The target, a DUF6275 family protein from Gemmiger: MNEKDFTDRVRQMVSDYTNEHLDPTDGKRIRPEDVFIVWQCKTLQNSKAMASTVLPDGMYYEVTYDGDKHRFYLDAYKKFENRCIPA

The starting antibody Fv: VH: EVQLLESGGGLVQPGGSLRLSCAASGFPVSINNMNWVRQAPGKGLEWVSSINVLFNANYYADSLKGRFTISRDNSKNTLYLQMNSLRAEDTAVYYCARSAGVSIDIWGQGTLVTVSS VL: QSVLTQPPSASGTPGQRVTISCTGTSSDLGDDFLVSWYQQLPGTAPKLLIYGNRFRASGVPNRFSGSKSGTSASLAISGLRSEDFADYYCGTLDLSVMSWVFGGGTRLEIK

Predicted structure:
Amino acid sequence: MNEKDFTDRVRQMVSDYTNEHLDPTDGKRIRPEDVFIVWQCKTLQNSKAMASTVLPDGMYYEVTYDGDKHRFYLDAYKKFENRCIPA
Amino acid sequence: EVQLLESGGGLVQPGGSLRLSCAASGFPVSINNMNWVRQAPGKGLEWVSSINVLFNANYYADSLKGRFTISRDNSKNTLYLQMNSLRAEDTAVYYCARSAGVSIDIWGQGTLVTVSS
Amino acid sequence: QSVLTQPPSASGTPGQRVTISCTGTSSDLGDDFLVSWYQQLPGTAPKLLIYGNRFRASGVPNRFSGSKSGTSASLAISGLRSEDFADYYCGTLDLSVMSWVFGGGTRLEIK
């Protein structure tokens, strides 16, 4: 899967997921162009990206394409804790 | 109710130092992106520095590198800006701010720093 | 190193619609850049109005709207009111260097 096809699917999947989990009384809907890619990589037939949206909800999404099995995984994250640990 | 309250501003001579504080309430600074933005009298907004919690990194405007240090104390829920080697052009109101996604959604009321002989 | 250009001033009469522009090059405000707008009432801190080019922040009246086309973004204010007298700033996060960039600001006067 080329880079553009992968990022298009990431934006669509993340926007769909976000819209499914918005409060229906809020009236907000996002589009794929409201998703931004934080980073991405490709190794062999697999691809991965981390994305977020324009919403101030603190959410991050990890989307993986498994090229061997022709399927996607979406992981939804919200940061729970950040610690600074001296070396 | 989320709030940011800056303190530590004042009058300082050129070459001096000052540490600004920002007390946050209603959310933990430890897991949120935090910023300092300044505004010289009669001028526009200028970004100064950020702590980014996704990258666990601190960022600075190019013109300010080496003189200013952003930090935080998570146990006090407080953001800091250490300002050294102050110059007249550093005179501004300094705003503490939280960013989320691609916008700065929470602003403090600001603290005035005046650098003058 | 991004630069966002705004007109230094704008004006309108009560009830009118005005727009405030924010422009950059493709490296400053291209398709991957998302614009936010901030209102600064006289003597107060900035307040977020618009994020993600077009979404209103909580509590912002629907007479405020945002849009972006190409390298140009616009804040539109319909039904102008005297309390809309303020400075308005566009801003964006440049993800390539993790820096915030603001436009120079536009002073909106209500005549």

Every structure and binding effect described here was predicted, and none was measured. HC and LC denote the antibody's heavy and light chains, and numbering is sequential along each chain.

The target site combined strand residues Phe36, Val38 and Tyr60 with a nonpolar loop, Val54 to Pro56. HC CDR-H2 lay against target Val38 and Tyr60, while CDR-H3 and the LC shared target Phe36 and that loop. The margins were more polar: the HC met the target loop from Lys79 to Asn82, and LC CDR-L2 met the target stretch from Arg29 to Asp34.

## HC L54V

HC L54V was likely a setback. In the starting parent, this CDR-H2 leucine rested against target Val38 and Tyr60. The variant could not be placed reliably, but valine is shorter and branches nearer the backbone, so it may have fallen short of that surface.

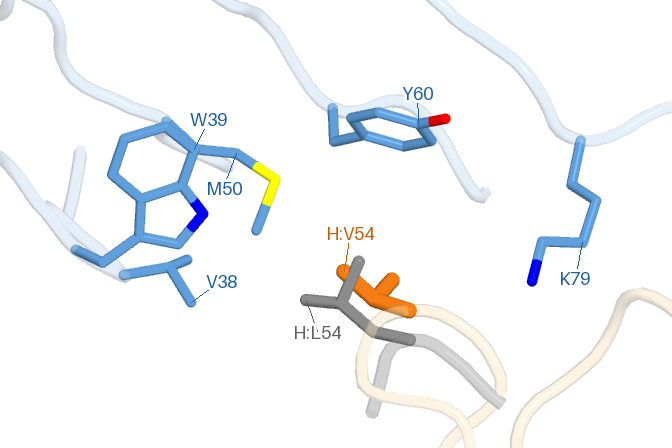
HC L54V is shown near target Val38 and Tyr60, with the old side chain gray, the new one orange and target residues blue. Each close-up shows one of several predicted models, with close polar atoms joined by dashes; a bond that most other predictions lack is treated as absent in the text.

## HC I31S and LC G52L

Together, HC I31S and LC G52L reduced predicted affinity. HC Ile31 in CDR-H1 had contacted target Lys79 and Glu81, while LC Gly52 in CDR-L2 had grazed target Val54. No dependable pose emerged, leaving lost packing at the serine and crowding by the leucine both plausible.

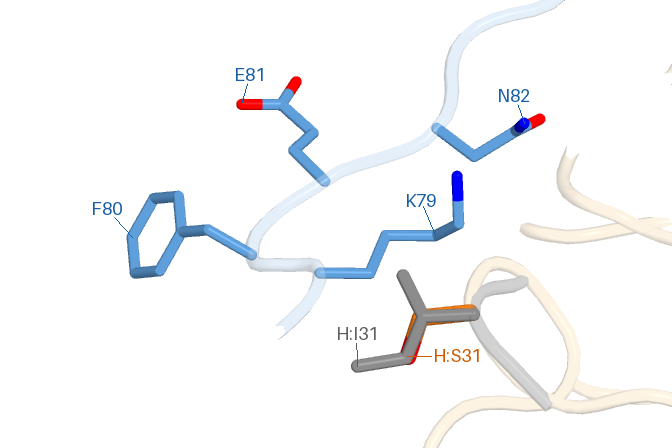
HC I31S is overlaid on the parent's pose beside target Lys79 and Glu81.

## HC L54D and LC R54M

The bottom line on HC L54D with LC R54M was poorer predicted binding. The first change put a charge where leucine had met target Val38 and Tyr60. The second removed a CDR-L2 salt bridge to target Asp34, along with possible repulsion from target Arg31. Either could have hurt, and the new geometry was uncertain.

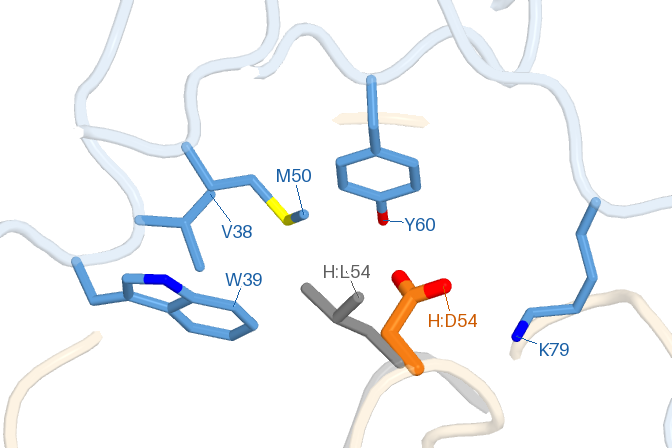
HC L54D is overlaid on the parent's pose near target Val38, Met50 and Tyr60.

## HC F55V and LC R54L

The variant with HC F55V and LC R54L was predicted to bind worse. It shrank the CDR-H2 side chain lying on target Val38 and again gave up the salt bridge to target Asp34. Its placement was unclear. Both replacements of LC Arg54 thus accompanied setbacks, suggesting that the charge mattered, though neither was tested alone.

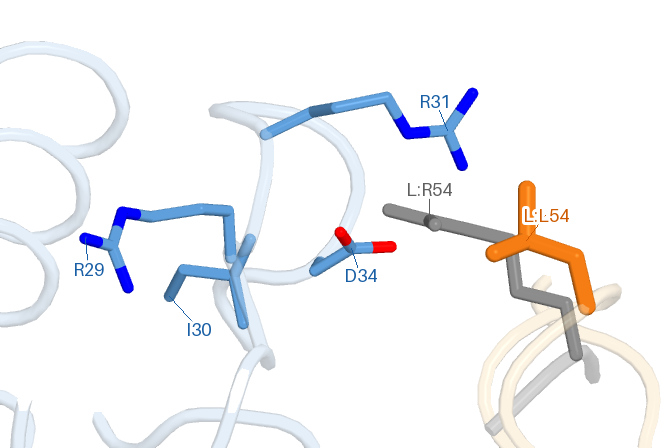
LC R54L is shown with target Arg31 and Asp34.

## HC A100G and G101S

For HC A100G with G101S, the prediction was weaker binding than the parent's. In CDR-H3, HC Ala100 had leaned on target Pro56, and HC Gly101 had brushed target Thr53 and Leu55. Losing a methyl group or altering the loop's flexibility might explain this, but there was no trustworthy pose to check.

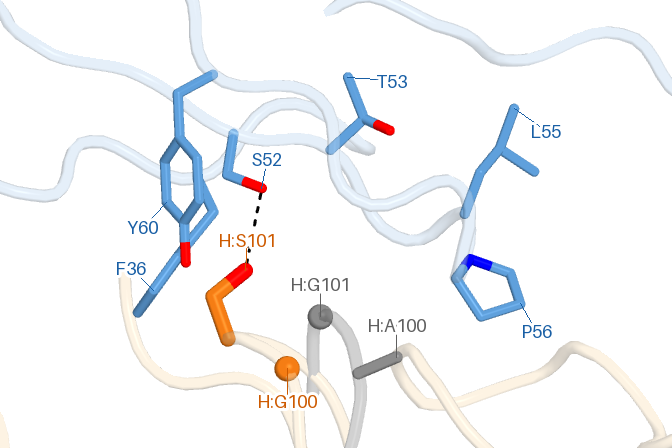
HC A100G and G101S appear near target Thr53, Leu55 and Pro56.

## HC N33Y

HC N33Y was likely a step backward. This CDR-H1 asparagine had only skimmed target Tyr60. A tyrosine can add aromatic contact but needs room, which may have been lacking. The variant's contacts could not be established.

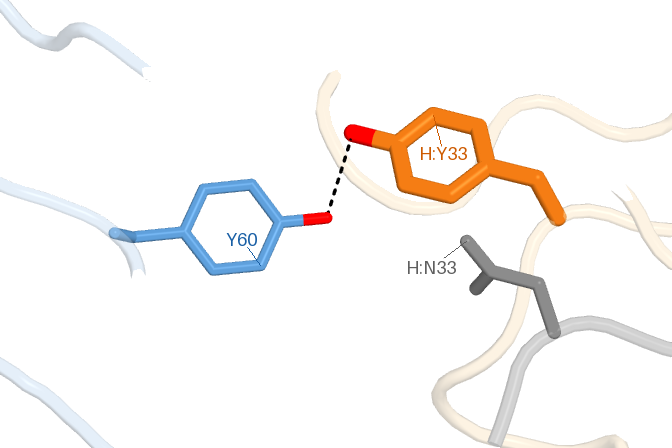
HC N33Y is shown beside target Tyr60.

## HC I31P

The HC I31P substitution enhanced predicted affinity and was carried forward. Where isoleucine had contacted target Lys79 and Glu81, proline contacted target Lys79 and Phe80. HC Ser30 and framework HC Arg72 gained hydrogen bonds to the backbone of target Asn82, and HC Val53 gained packing against that residue. Meanwhile, LC Leu34 eased away from target Val54, and LC Leu95 from target Phe36. Proline restricts the backbone and may have held CDR-H1 in a shape suited to the target loop.

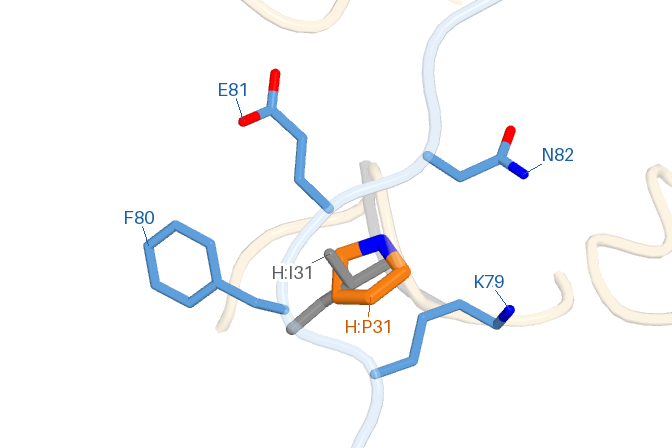
HC I31P is shown along target Lys79 to Asn82.

## HC V53Q

The verdict on HC V53Q was much poorer predicted binding than the new parent's. Glutamine kept this CDR-H2 position against target Lys79 and Asn82, and added a backbone hydrogen bond to the former. These contacts did not explain the large loss, although burying a longer, polar side chain may have been costly.

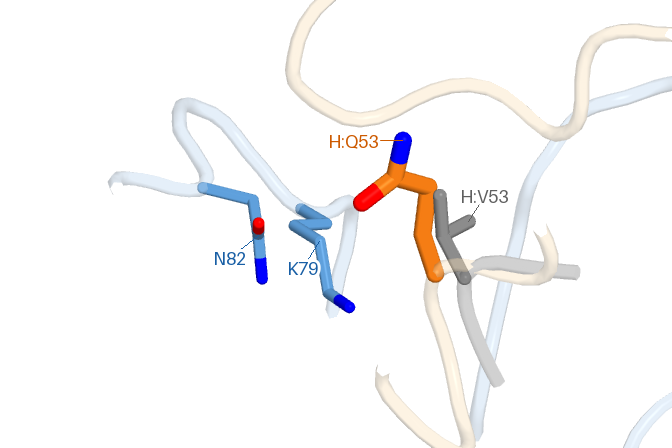
HC V53Q appears with target Lys79 and Asn82.

## LC D31A and L34F

The variant with LC D31A and L34F was predicted to bind far better, and it became the parent. In CDR-L1, LC Leu34 had scarcely reached target Val54, whereas phenylalanine spread across target Glu33, Asp34, Phe36 and Val54. LC Leu95 regained target Phe36, while LC Phe55 lost contact with target Asp34.

LC position 31 made no stable contact before or after. The broad ring was therefore the more visible explanation, but removing a negative charge could also have helped, and the changes were not separated.

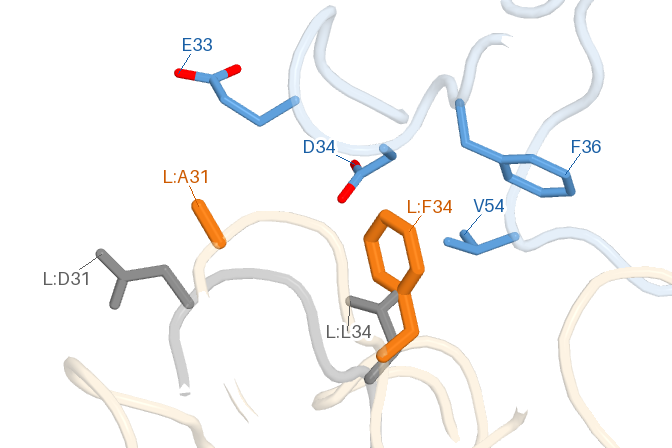
LC L34F and D31A are shown with target Glu33, Asp34, Phe36 and Val54.

## HC L54M and LC F55Q

For HC L54M with LC F55Q, the computed result was weakened binding. HC Leu54 had by now contacted target Val38, Met50 and Tyr60, and methionine lost the last of these. In CDR-L2, LC Phe55 had covered target Lys28, Arg29, Ile30 and Val54, whereas glutamine offered a hydrogen bond to the backbone of target Arg29. That bond, plus new packing of LC Arg54 against target Arg31, apparently did not repay the losses.

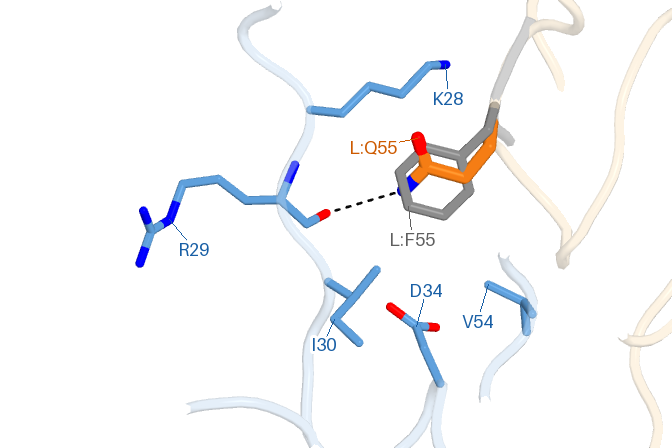
LC F55Q is shown near target Lys28, Arg29, Ile30 and Val54.

## HC N56S

HC N56S was likely a wash, and the parent was kept. Both asparagine and serine at this CDR-H2 position hydrogen-bonded to target Asn82, suggesting that either small polar residue could do the job.

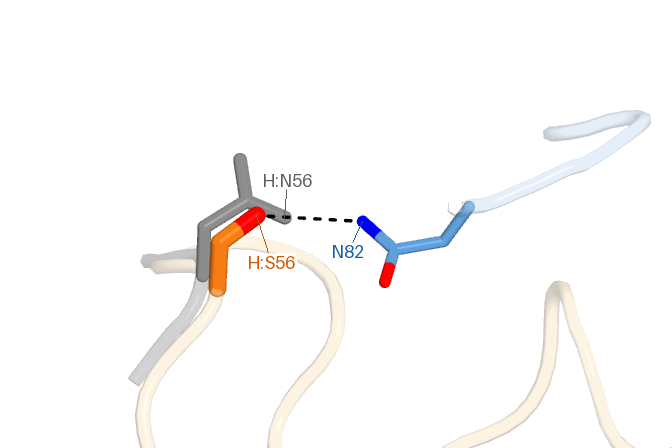
HC N56S appears beside target Asn82.

## HC F55L and LC D32Y

Together, HC F55L and LC D32Y raised predicted affinity, and both were carried forward. The HC leucine preserved phenylalanine's contact with target Val38. In CDR-L1, LC Asp32 had only grazed target Arg11, but tyrosine lay against target Phe36 and hydrogen-bonded to the backbone of target Ile37. Combining a ring with a polar group plausibly suited this strand, although the HC change may have contributed.

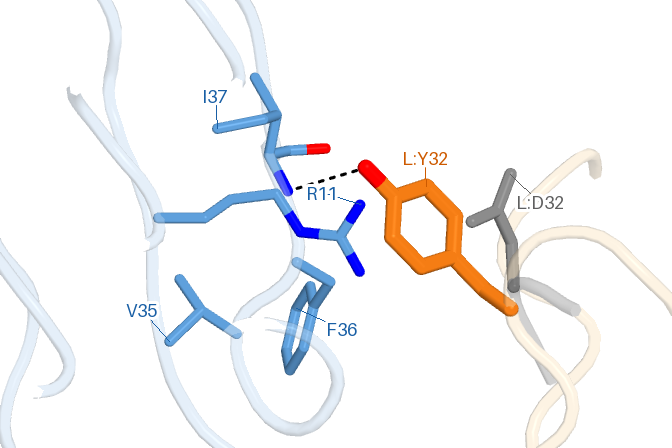
LC D32Y is shown with target Arg11, Phe36 and Ile37.

## HC S30Y and LC F34N

The bottom line on HC S30Y with LC F34N was far poorer predicted binding. HC Ser30 in CDR-H1 had bonded to the backbone of target Asn82, and LC Phe34 had covered the patch around target Phe36. No reliable arrangement was found. Added bulk at the first position, a lost ring at the second, or both could have been responsible.

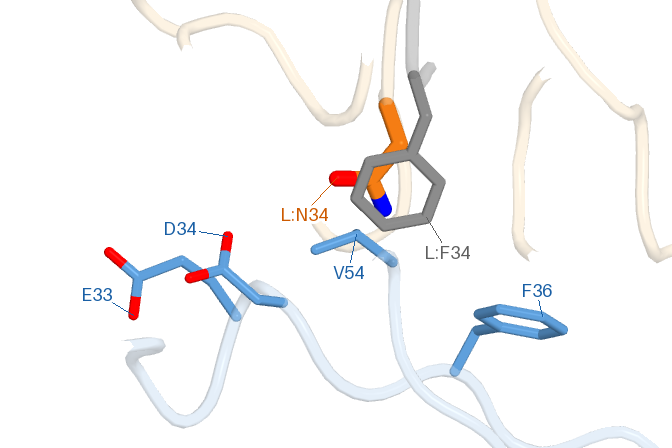
LC F34N appears near target Glu33, Asp34, Phe36 and Val54.

## HC N56H and G101D

The variant with HC N56H and G101D was predicted to bind worse than the parent. Histidine kept the hydrogen bond to target Asn82. Aspartate replaced glycine's glancing contacts with packing against target Phe36 and a hydrogen bond to target Ser52, and HC Val53 gained a backbone hydrogen bond to target Lys79. The added contacts did not account for the decline; stripping water from a charge in largely nonpolar surroundings may have outweighed them.

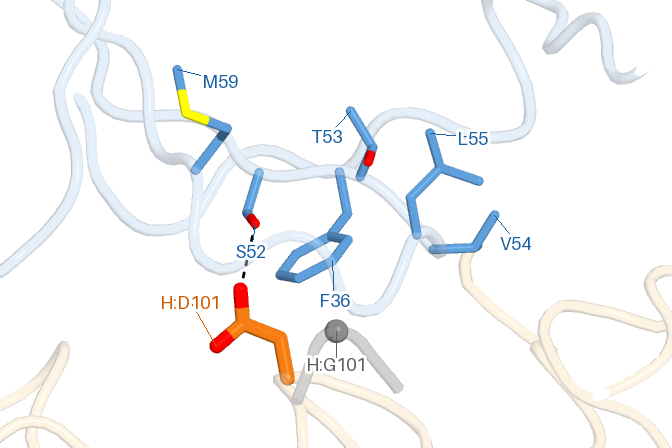
HC G101D is shown with target Phe36 and Ser52 to Leu55.

## LC Y32K and Y51N

For LC Y32K with Y51N, the prediction was greatly weakened binding. Lysine lost the hold that LC Tyr32 had on target Phe36 and Ile37. Framework LC Tyr51 had rested on target Leu55 and Pro56, whereas asparagine hydrogen-bonded to the backbone of target Val54. Losing both rings probably cost much packing, though their shares were unknown.

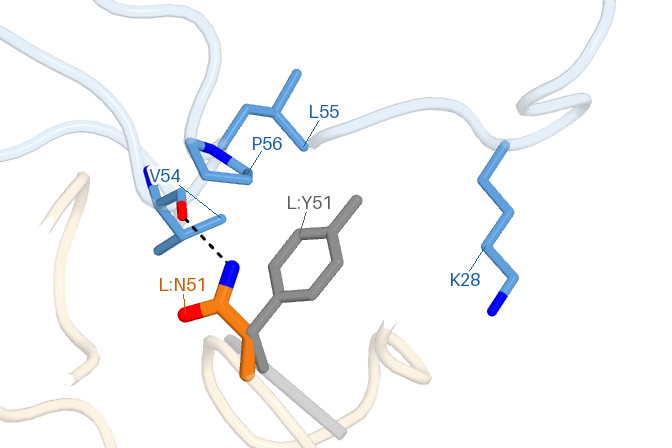
LC Y51N appears beside target Val54, Leu55 and Pro56.

## The final design

The best design carried HC I31P and F55L with LC D31A, D32Y and L34F. It was predicted to bind far better than the start, with a confidently modelled interface.

Its sequence: VH: EVQLLESGGGLVQPGGSLRLSCAASGFPVSPNNMNWVRQAPGKGLEWVSSINVLLNANYYADSLKGRFTISRDNSKNTLYLQMNSLRAEDTAVYYCARSAGVSIDIWGQGTLVTVSS VL: QSVLTQPPSASGTPGQRVTISCTGTSSDLGAYFFVSWYQQLPGTAPKLLIYGNRFRASGVPNRFSGSKSGTSASLAISGLRSEDFADYYCGTLDLSVMSWVFGGGTRLEIK

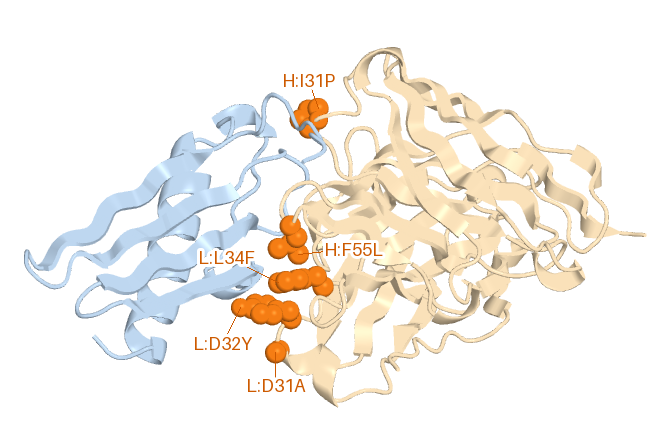
The final complex is shown with the target pale blue, the antibody pale orange and side chains that differ from the start as orange spheres.

## What the target wanted

The predictions favored aromatic cover around target Phe36 and Val54, supplied by LC Phe34 and Tyr32 alongside HC Val102 and LC Leu95. They also favored keeping the rings of LC Tyr51 against target Leu55 and Pro56 and of LC Phe55 against target Lys28 to Ile30, plus the charge of LC Arg54 beside target Asp34. These LC preferences were all inferred from paired changes.

On the HC, the predictions favored proline at 31, valine at 53 and leucine at 54, the last reaching target Val38, Met50 and Tyr60. Leucine sufficed at HC 55. Target Asn82 drew hydrogen bonds from HC Ser30, Asn56, Arg72 and Asn74, with serine about as good at HC 56.

The predictions disfavored shortening HC Leu54, or placing tyrosine at HC 33 or glutamine at HC 53. Variants that put aspartate against nonpolar surface, or traded LC rings for polar side chains, also fared worse, even when they gained a hydrogen bond.